The target is a DUF493 domain-containing protein from Verrucomicrobiota.

Target sequence: MRELNQDELDQLFPAECHFKVICKDREGMEKDLNQSLEDIGLTGIVFQPRGRSAKGTYITFDLSMVVESHERMRAMDEAIRAVEGVRMLL

Starting antibody Fv, with heavy chain (HC) and light chain (LC) each numbered sequentially: VH: EVQLVESGGGLVQPGGSLKLSCAASGFTFSSYPMNWVRQAPGKGLEWVARIESKSDDSDTYYADSVKDRFTISRDDSKNTAYLQMNNLKTEDTAVYYCARYFYSFDQPSFYWGQGTLVTVSS VL: QTVVTQEPSLTVSPGGTVTLTCGSSTGAVGDDNFANWVQQKPGQAPRGLIGSTSNRLSGTPARFSGSLLGGKAALTLSGVQPEDEAEYYCLLVSVEYYVFGGGTKLTVL

Predicted structure:
Amino acid sequence: MRELNQDELDQLFPAECHFKVICKDREGMEKDLNQSLEDIGLTGIVFQPRGRSAKGTYITFDLSMVVESHERMRAMDEAIRAVEGVRMLL
Amino acid sequence: EVQLVESGGGLVQPGGSLKLSCAASGFTFSSYPMNWVRQAPGKGLEWVARIESKSDDSDTYYADSVKDRFTISRDDSKNTAYLQMNNLKTEDTAVYYCARYFYSFDQPSFYWGQGTLVTVSS
Amino acid sequence: QTVVTQEPSLTVSPGGTVTLTCGSSTGAVGDDNFANWVQQKPGQAPRGLIGSTSNRLSGTPARFSGSLLGGKAALTLSGVQPEDEAEYYCLLVSVEYYVFGGGTKLTVL
């Protein structure tokens, strides 16, 4: 496996990033997503609901922000993925 | 090193059954979803089934072409995924690949096994 | 019922640049779905190249890049090598479907 070395990673950031989180449509989902980011030091993040899957089982949230480093992006991925009901991270 | 090894392929008559295995190593198996993908001789790839990780309740998904005939399962204690294939048809003849396909903001992954051949012929 | 469309074949000279595309019958790629690219050489198992539309997977040479182009996913090979001769499959994924395209046979000559 080849990952980018640290110099290559540093050249990609900071960057404006646009993410989608697709998850089960359950009570408390947005609150839990916000808490996961607060737990790693990111506050005031807005998850914009965009719609539901055809059967209403899943909801999509959009997130746009400047990400300062690859390490920060990895931490965000890990934190959000750990929230119960998260299905896809884009 | 991620490794996926399929087994259980063979020759079967239409209407018959087979169970495929995918033995995984080199990663925490229970943390990852698993997929089956097939390729008929001389044809392209076709996604068959997916089973989510235990933390996602091991939810299962199937292509319409195999729904209600195939069942994907996993045994995390054995690091193995399975595909139970029932009521096999000649169009199910293919090499069956096991794959670890993982969504990520950061580093997605898409690892493949070597495949196992299933021939459905009368 | 989503159909994923790829060029059946393309030809490029060694050192040249080629772009493979992947379109969806039901809309633009990237809005509620994303693309993955898989390489397969004759007699071999498939190999993941690109995930999440643009992320090079482990072991993917830097000459491969993924992007969105005109409502389609695109795989661009810059500085093509003879060993890049292979079939390339696009996988489109959403919560509702996982659909492979028919594959593009890339000939390097």
């Amino acid at each position: 496996m080849r990952e980018l070395n640290q110099d290559e990673l540093d050249q990609l950031f900071p960057a404006e990033c646009h993410f989608k989180v697709i998850c089960k449509d359950r009570e408390g989902m947005e609150k839990d997503l916000n808490q996961s980011l607060e737990d790693i030091g990111l506050t005031g993040i807005v998850f914009q609901p965009r719609g539901r899957s055809a059967k209403g089982t899943y909801i999509t949230f959009d997130l746009s922000m400047v990400v300062e480093s690859h390490e920060r992006m990895r931490a965000m991925d890990e934190a959000i993925r750990a929230v119960e009901g998260v299905r896809m991270l884009l | 090193e991620v490794q996926l090894v399929e087994s259980g392929g063979g020759l079967v008559q239409p209407g018959g059954s087979l169970k495929l295995s995918c033995a995984a190593s080199g990663f925490t198996f229970s943390s990852y979803p698993m997929n089956w993908v097939r390729q008929a001789p001389g044809k392209g790839l076709e996604w068959v089934a997916r089973i989510e990780s235990k933390s996602d309740d091991s939810d299962t998904y199937y292509a319409d072409s195999v729904k209600d005939r195939f069942t994907i399962s996993r045994d995390d204690s054995k690091n193995t995924a399975y595909l139970q294939m029932n009521n096999l048809k000649t169009e199910d003849t293919a090499v069956y690949y096991c794959a670890r396909y993982f969504y990520s903001f950061d580093q997605p992954s898409f690892y493949w096994g070597q495949g196992t051949l299933v021939t459905v012929s009368s | 019922q989503t159909v994923v469309t790829q060029e059946p074949s393309l030809t490029v000279s060694p050192g040249g640049t080629v772009t493979l595309t992947c379109g969806s019958s039901t809309g633009a790629v990237g809005d509620d779905n994303f693309a993955n690219w898989v390489q397969q050489k004759p007699g071999q198992a498939p190999r993941g190249l690109i995930g999440s539309t643009s992320n090079r997977l482990s072991g993917t040479p830097a000459r491969f890049s993924g992007s969105l182009l005109g409502g389609k996913a695109a795989l661009t090979l810059s500085g093509v090598q003879p060993e890049d001769e292979a079939e390339y499959y696009c996988l489109l994924v959403s919560v509702e479907y996982y659909v492979f395209g028919g594959g593009t046979k890339l000939t390097v000559l």

Every structure and binding outcome here comes from computational prediction rather than measurement.

Q: What happens with E to L at HC position 52, F to T at HC position 102 and S to T at LC position 54?

A: The variant is predicted to bind worse than the starting design, our initial reference. In CDR-H2, HC E52 forms a salt bridge with target R87, whereas leucine can only rest against it. In CDR-H3, threonine gives up the packing of HC F102 against target R81. LC position 54 has no lasting contact either way, so the HC mutations are the likelier causes.

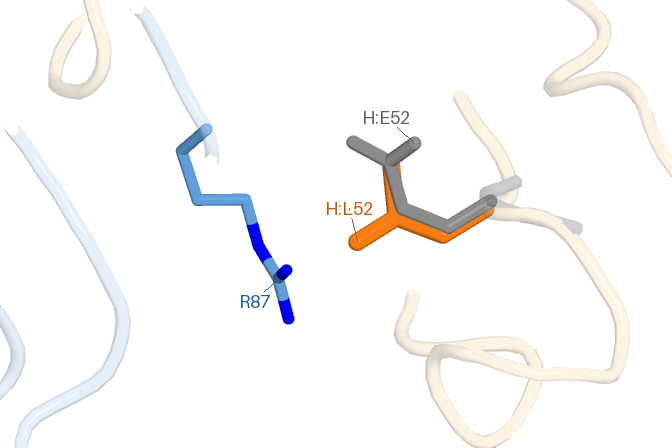
E to L at HC position 52 beside target R87, with the old binder overlaid on the new pose, the old side chain gray, the new one orange and the target blue. Here and below, any dashes link polar atoms that lie close in one sampled model; a bond that most other predictions lack is treated as absent in the text.

Q: How about F to V at HC position 102, with S to G at LC position 94 and Y to W at LC position 98?

A: Predicted affinity decreases. In the reference, HC F102 leans on target R81, while the two CDR-L3 residues only graze target M88. The variant cannot be placed reliably on the target, so contacts cannot tell us which mutation matters.

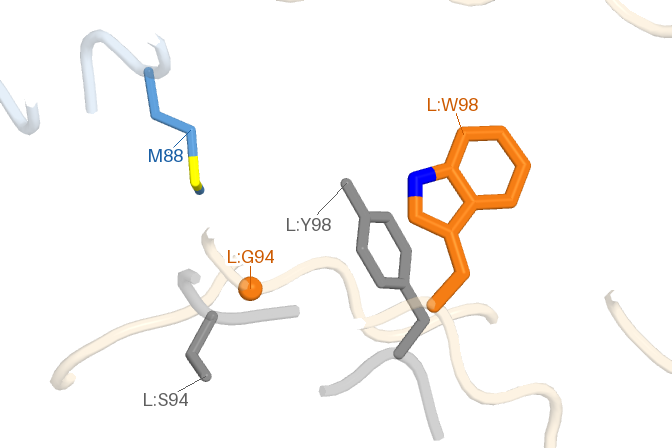
S to G at LC position 94 and Y to W at LC position 98, near target M88.

Q: What comes of D to Q at HC position 106, S to T at LC position 58 and V to I at LC position 95?

A: This combination underperforms in silico. All three original residues touch the target: HC D106 bonds with H70 and R74, LC S58 meets M1, and LC V95 sits against I22, Y58 and M88. Lost charge or added bulk could be responsible, but the new pose is too uncertain to say.

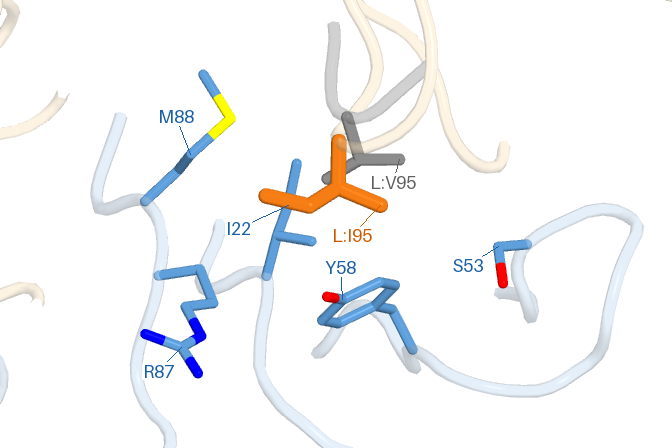
V to I at LC position 95, among target I22, Y58 and M88.

Q: And D to W at HC position 56, F to Y at HC position 105 and S to D at LC position 58?

A: The modelled interaction gets much weaker, and no dependable pose emerges. HC F105 normally nestles among hydrophobic target residues, including F19, V21, I80, L89 and L90, where burying a tyrosine hydroxyl could be costly. That remains an inference, since the variant also adds bulk near target V86 and R87 and a charge near target M1.

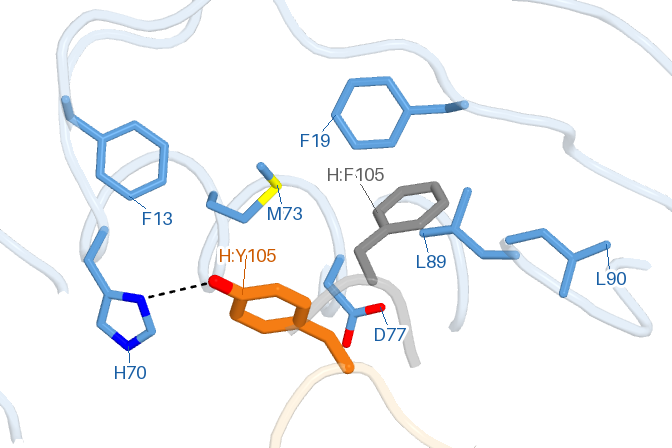
F to Y at HC position 105, with target F19, M73, D77, L89 and L90.

Q: What does S to Y at HC position 104 do alone?

A: It comes out far behind in the prediction. This CDR-H3 serine hydrogen bonds to D77 on a target helix. Tyrosine also has a hydroxyl, but holds it much farther out on a large ring. It probably does not fit, although there is no trustworthy pose to inspect.

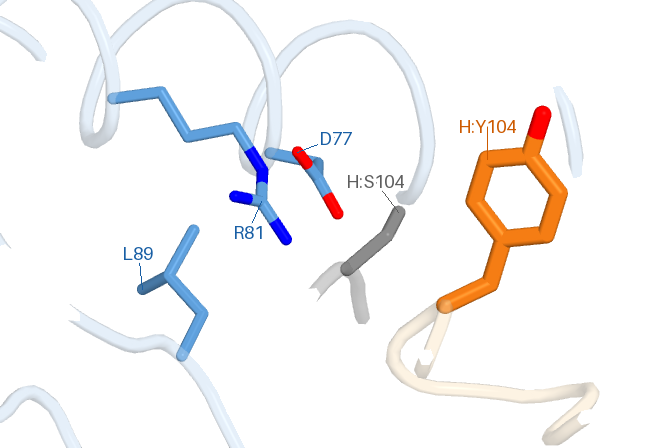
S to Y at HC position 104, near target D77, R81 and L89.

Q: What about S to R at HC position 104?

A: Predicted affinity decreases sharply. Arginine could in principle replace the serine's hydrogen bond with a salt bridge to target D77, yet the complex has no convincing arrangement. As with tyrosine, limited room is a plausible explanation.

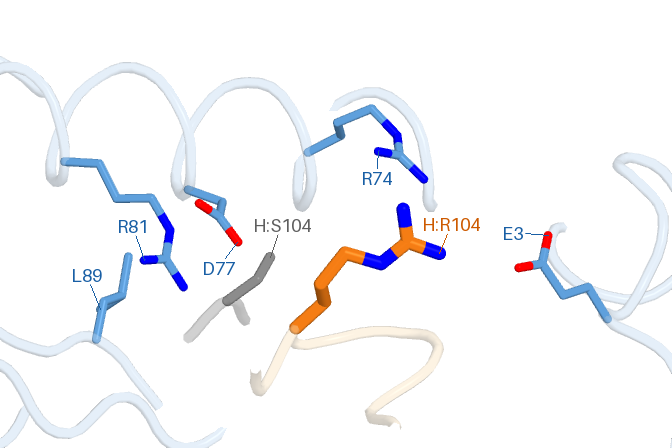
S to R at HC position 104, with target R74, D77 and R81.

Q: How does S to P at HC position 104 fare?

A: It is predicted to bind worse. Proline loses the hydrogen bond to target D77, and its neighbors loosen too: HC F102 leaves target R81, HC Y103 leaves target M88, and HC F105 leaves target I80. Compactness alone seems insufficient, and the loop may need serine's hydroxyl or its less constrained backbone.

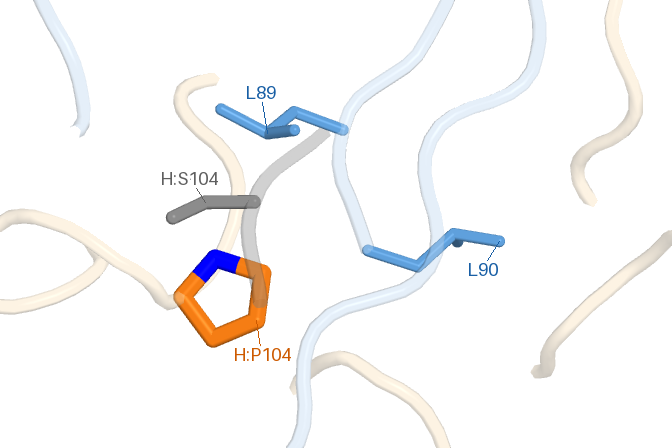
S to P at HC position 104 near target L89 and L90, with the old binder overlaid on the new pose.

Q: What is the effect of F to A at LC position 34?

A: Predicted affinity is about unchanged, and the mutation is not kept. The CDR-L1 phenylalanine covers target M88 and L90, while alanine reaches only L90. HC Y103 also picks up contact with target L90, which may compensate for the missing ring.

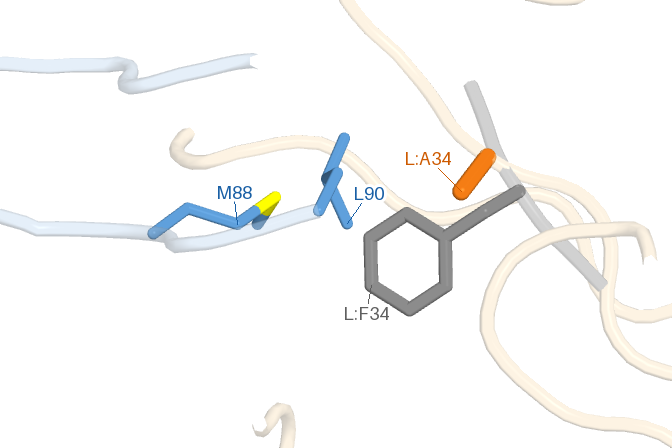
F to A at LC position 34, beside target M88 and L90.

Q: What follows from E to D at LC position 96?

A: The variant outperforms the starting design in silico and becomes the reference. The shorter CDR-L3 side chain keeps its charge but drops a hydrogen bond to the backbone of target A54, and HC D106 loses its salt bridge to target R74. These contacts do not explain the gain.

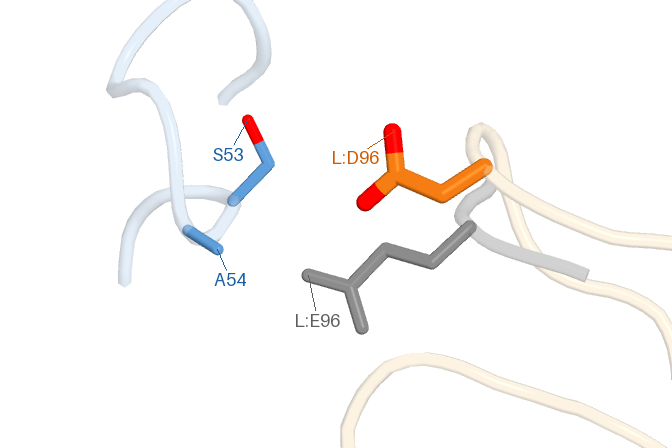
E to D at LC position 96, near target S53 and A54.

Q: How do S to D at HC position 31, D to V at HC position 106 and V to A at LC position 93 work together?

A: Predicted affinity increases, and all three carry forward into the new reference. HC V106 trades aspartate's hydrogen bond to target H70 for packing along target H70, M73 and R74. A nonpolar side chain may suit this stretch of helix, which offers a ring, a methionine and the hydrocarbon stem of an arginine.

Elsewhere, HC D56 and D59 gain salt bridges to target R87 as HC Y61 stops resting against it. Neither HC D31 nor LC A93 holds a steady contact, making the valine an appealing explanation, though no variant isolates it.

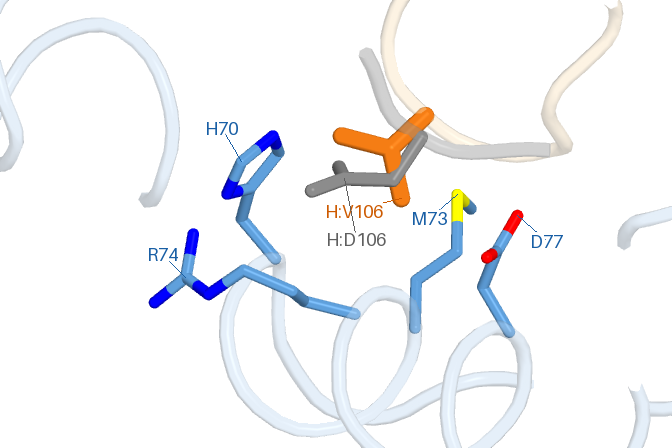
D to V at HC position 106, with target H70, M73, R74 and D77.

Q: What happens with D to K at HC position 56, Y to V at HC position 103 and F to V at LC position 34?

A: This variant is predicted to bind much worse. HC K56 exchanges the salt bridge with target R87 for hydrogen bonds to the backbone of target R81 and V86. HC V103 retains a backbone hydrogen bond to target R81 but loses tyrosine's contact with target M88 and L90, while LC V34 also lets go of M88.

Nearby, HC S104 loses its backbone pairing with target L89, and HC F105 slips off target V21. Removing both aromatic rings may leave this target strand poorly supported.

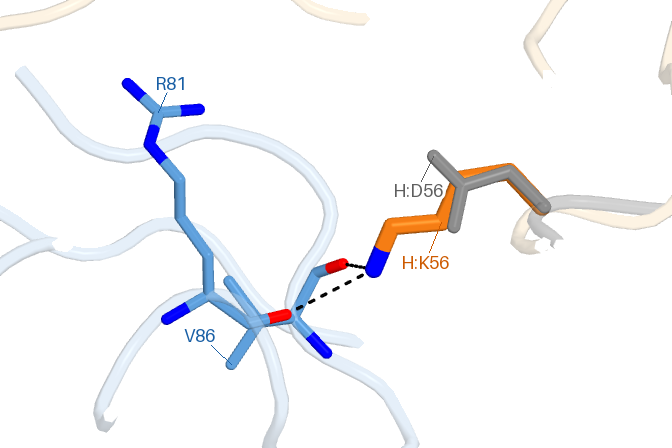
D to K at HC position 56 near target R81 and V86, with the old binder overlaid on the new pose.

Q: What if D goes back to E at LC position 96?

A: The prediction is roughly a tie, so the reference keeps aspartate. LC D96 only brushes target S53, whereas glutamate lies against target Y58, and the LC gains contacts with target I22 and L90. The extra packing brings no clear benefit, and aspartate's earlier advantage may depend on the surrounding sequence.

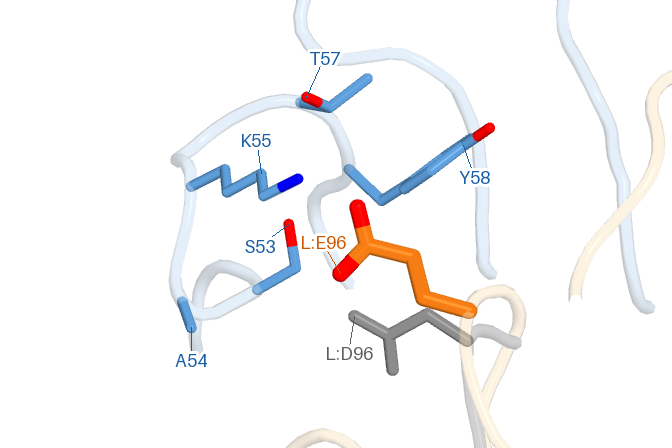
D to E at LC position 96, with target S53, A54 and Y58.

Q: How about D to K at HC position 56, Y to I at HC position 101 and F to A at LC position 34?

A: The modelled interaction gets stronger, making this the new reference. HC K56 again reaches the backbone of target R81 and V86, a natural pairing of an amino group with carbonyl oxygens. It also sits against the like-charged target R87, but a new salt bridge from HC D57 to that arginine may offset the repulsion.

HC position 101 has no persistent contact before or after, and LC A34 keeps only target L90. No single mutation can take the credit. Still, lysine is evidently acceptable here and the LC ring dispensable, which casts suspicion on the loss of HC Y103 in the earlier lysine variant.

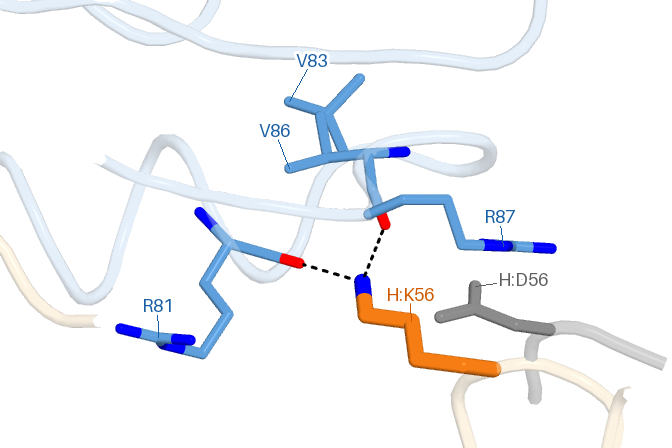
D to K at HC position 56, among target R81, V83, V86 and R87.

Q: What does F to K at HC position 105 do?

A: Predicted affinity decreases steeply. Lysine keeps much of the packing and adds hydrogen bonds to the backbone of target H18 and L90, but it misses target V21 and I80. The new bonds probably cannot pay for burying a charge in a hydrophobic pocket that the ring fills more completely.

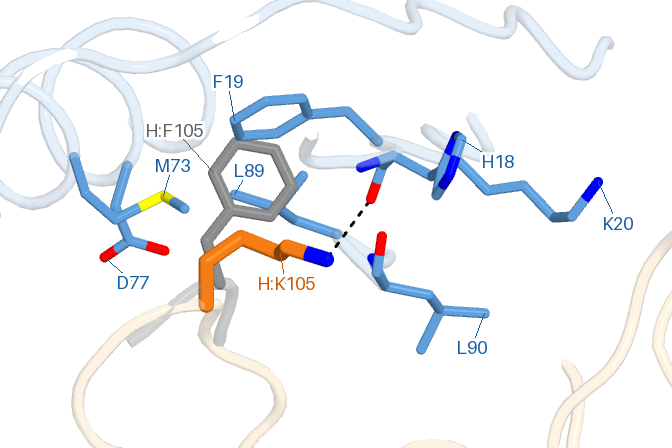
F to K at HC position 105, with target H18, F19, M73, L89 and L90.

Q: And S to D at HC position 104, F to L at HC position 105 and D to L at LC position 96?

A: The variant underperforms badly in silico, and its pose shifts. HC D104 finds a salt bridge with target R74 but puts a negative charge beside target D77, serine's former partner, and loses the backbone pairing with target L89. HC L105, though hydrophobic, falls short of target V21, I80 and L90. LC position 96 touches target Y58 either way, so the HC mutations look more responsible.

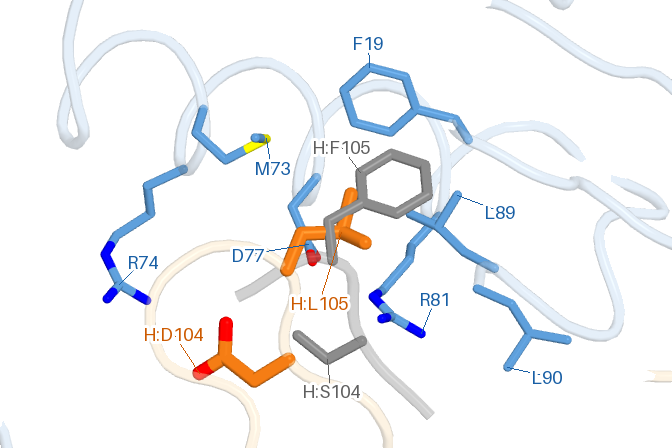
S to D at HC position 104 and F to L at HC position 105, near target F19, R74, D77 and L89.

Q: What comes of A to R at LC position 93?

A: It lands far behind the reference in the prediction. Alanine hardly reaches target M88, while arginine presses against it. Meanwhile, LC V95 loses target I22 and HC D57 loses its salt bridge to target R87. A long, charged side chain here appears to disturb the wider interface.

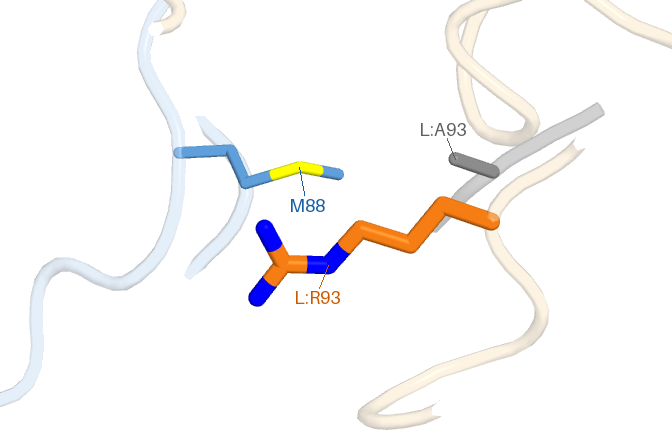
A to R at LC position 93, beside target M88.

The best design overall is the last reference, which is predicted to bind far better than the start and has a confidently modelled interface. Its mutations leave D31, K56, I101 and V106 on the HC, and A34, A93 and D96 on the LC.

Final sequence: VH: EVQLVESGGGLVQPGGSLKLSCAASGFTFSDYPMNWVRQAPGKGLEWVARIESKSKDSDTYYADSVKDRFTISRDDSKNTAYLQMNNLKTEDTAVYYCARIFYSFVQPSFYWGQGTLVTVSS VL: QTVVTQEPSLTVSPGGTVTLTCGSSTGAVGDDNAANWVQQKPGQAPRGLIGSTSNRLSGTPARFSGSLLGGKAALTLSGVQPEDEAEYYCLLASVDYYVFGGGTKLTVL

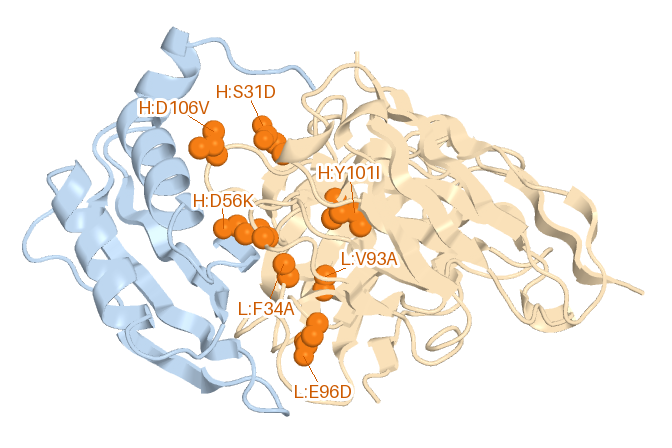
The final complex, with the target pale blue, the binder pale orange and side chains that differ from the start as orange spheres.

The predictions favor a binder built around CDR-H3. They prefer phenylalanine at HC position 105, filling the pocket lined by target F19, V21, M73, I80, L89 and L90, and serine at HC position 104, bonding to target D77 and the backbone of L89. With less certainty, because these mutations come in groups, they favor aromatic rings at HC positions 102 and 103, over target R81, M88 and L90, and a small nonpolar residue at HC position 106 against the target helix.

Around that core, the favored design has acidic HC D57 and D59 facing target K24 and R87, HC K56 reaching the target backbone, and hydrophobic LC V95 against target I22, Y58 and M88. LC position 34 can be small. The changes to avoid, according to the predictions, are bulk or proline at HC position 104, lysine in the HC F105 pocket, and arginine at LC position 93.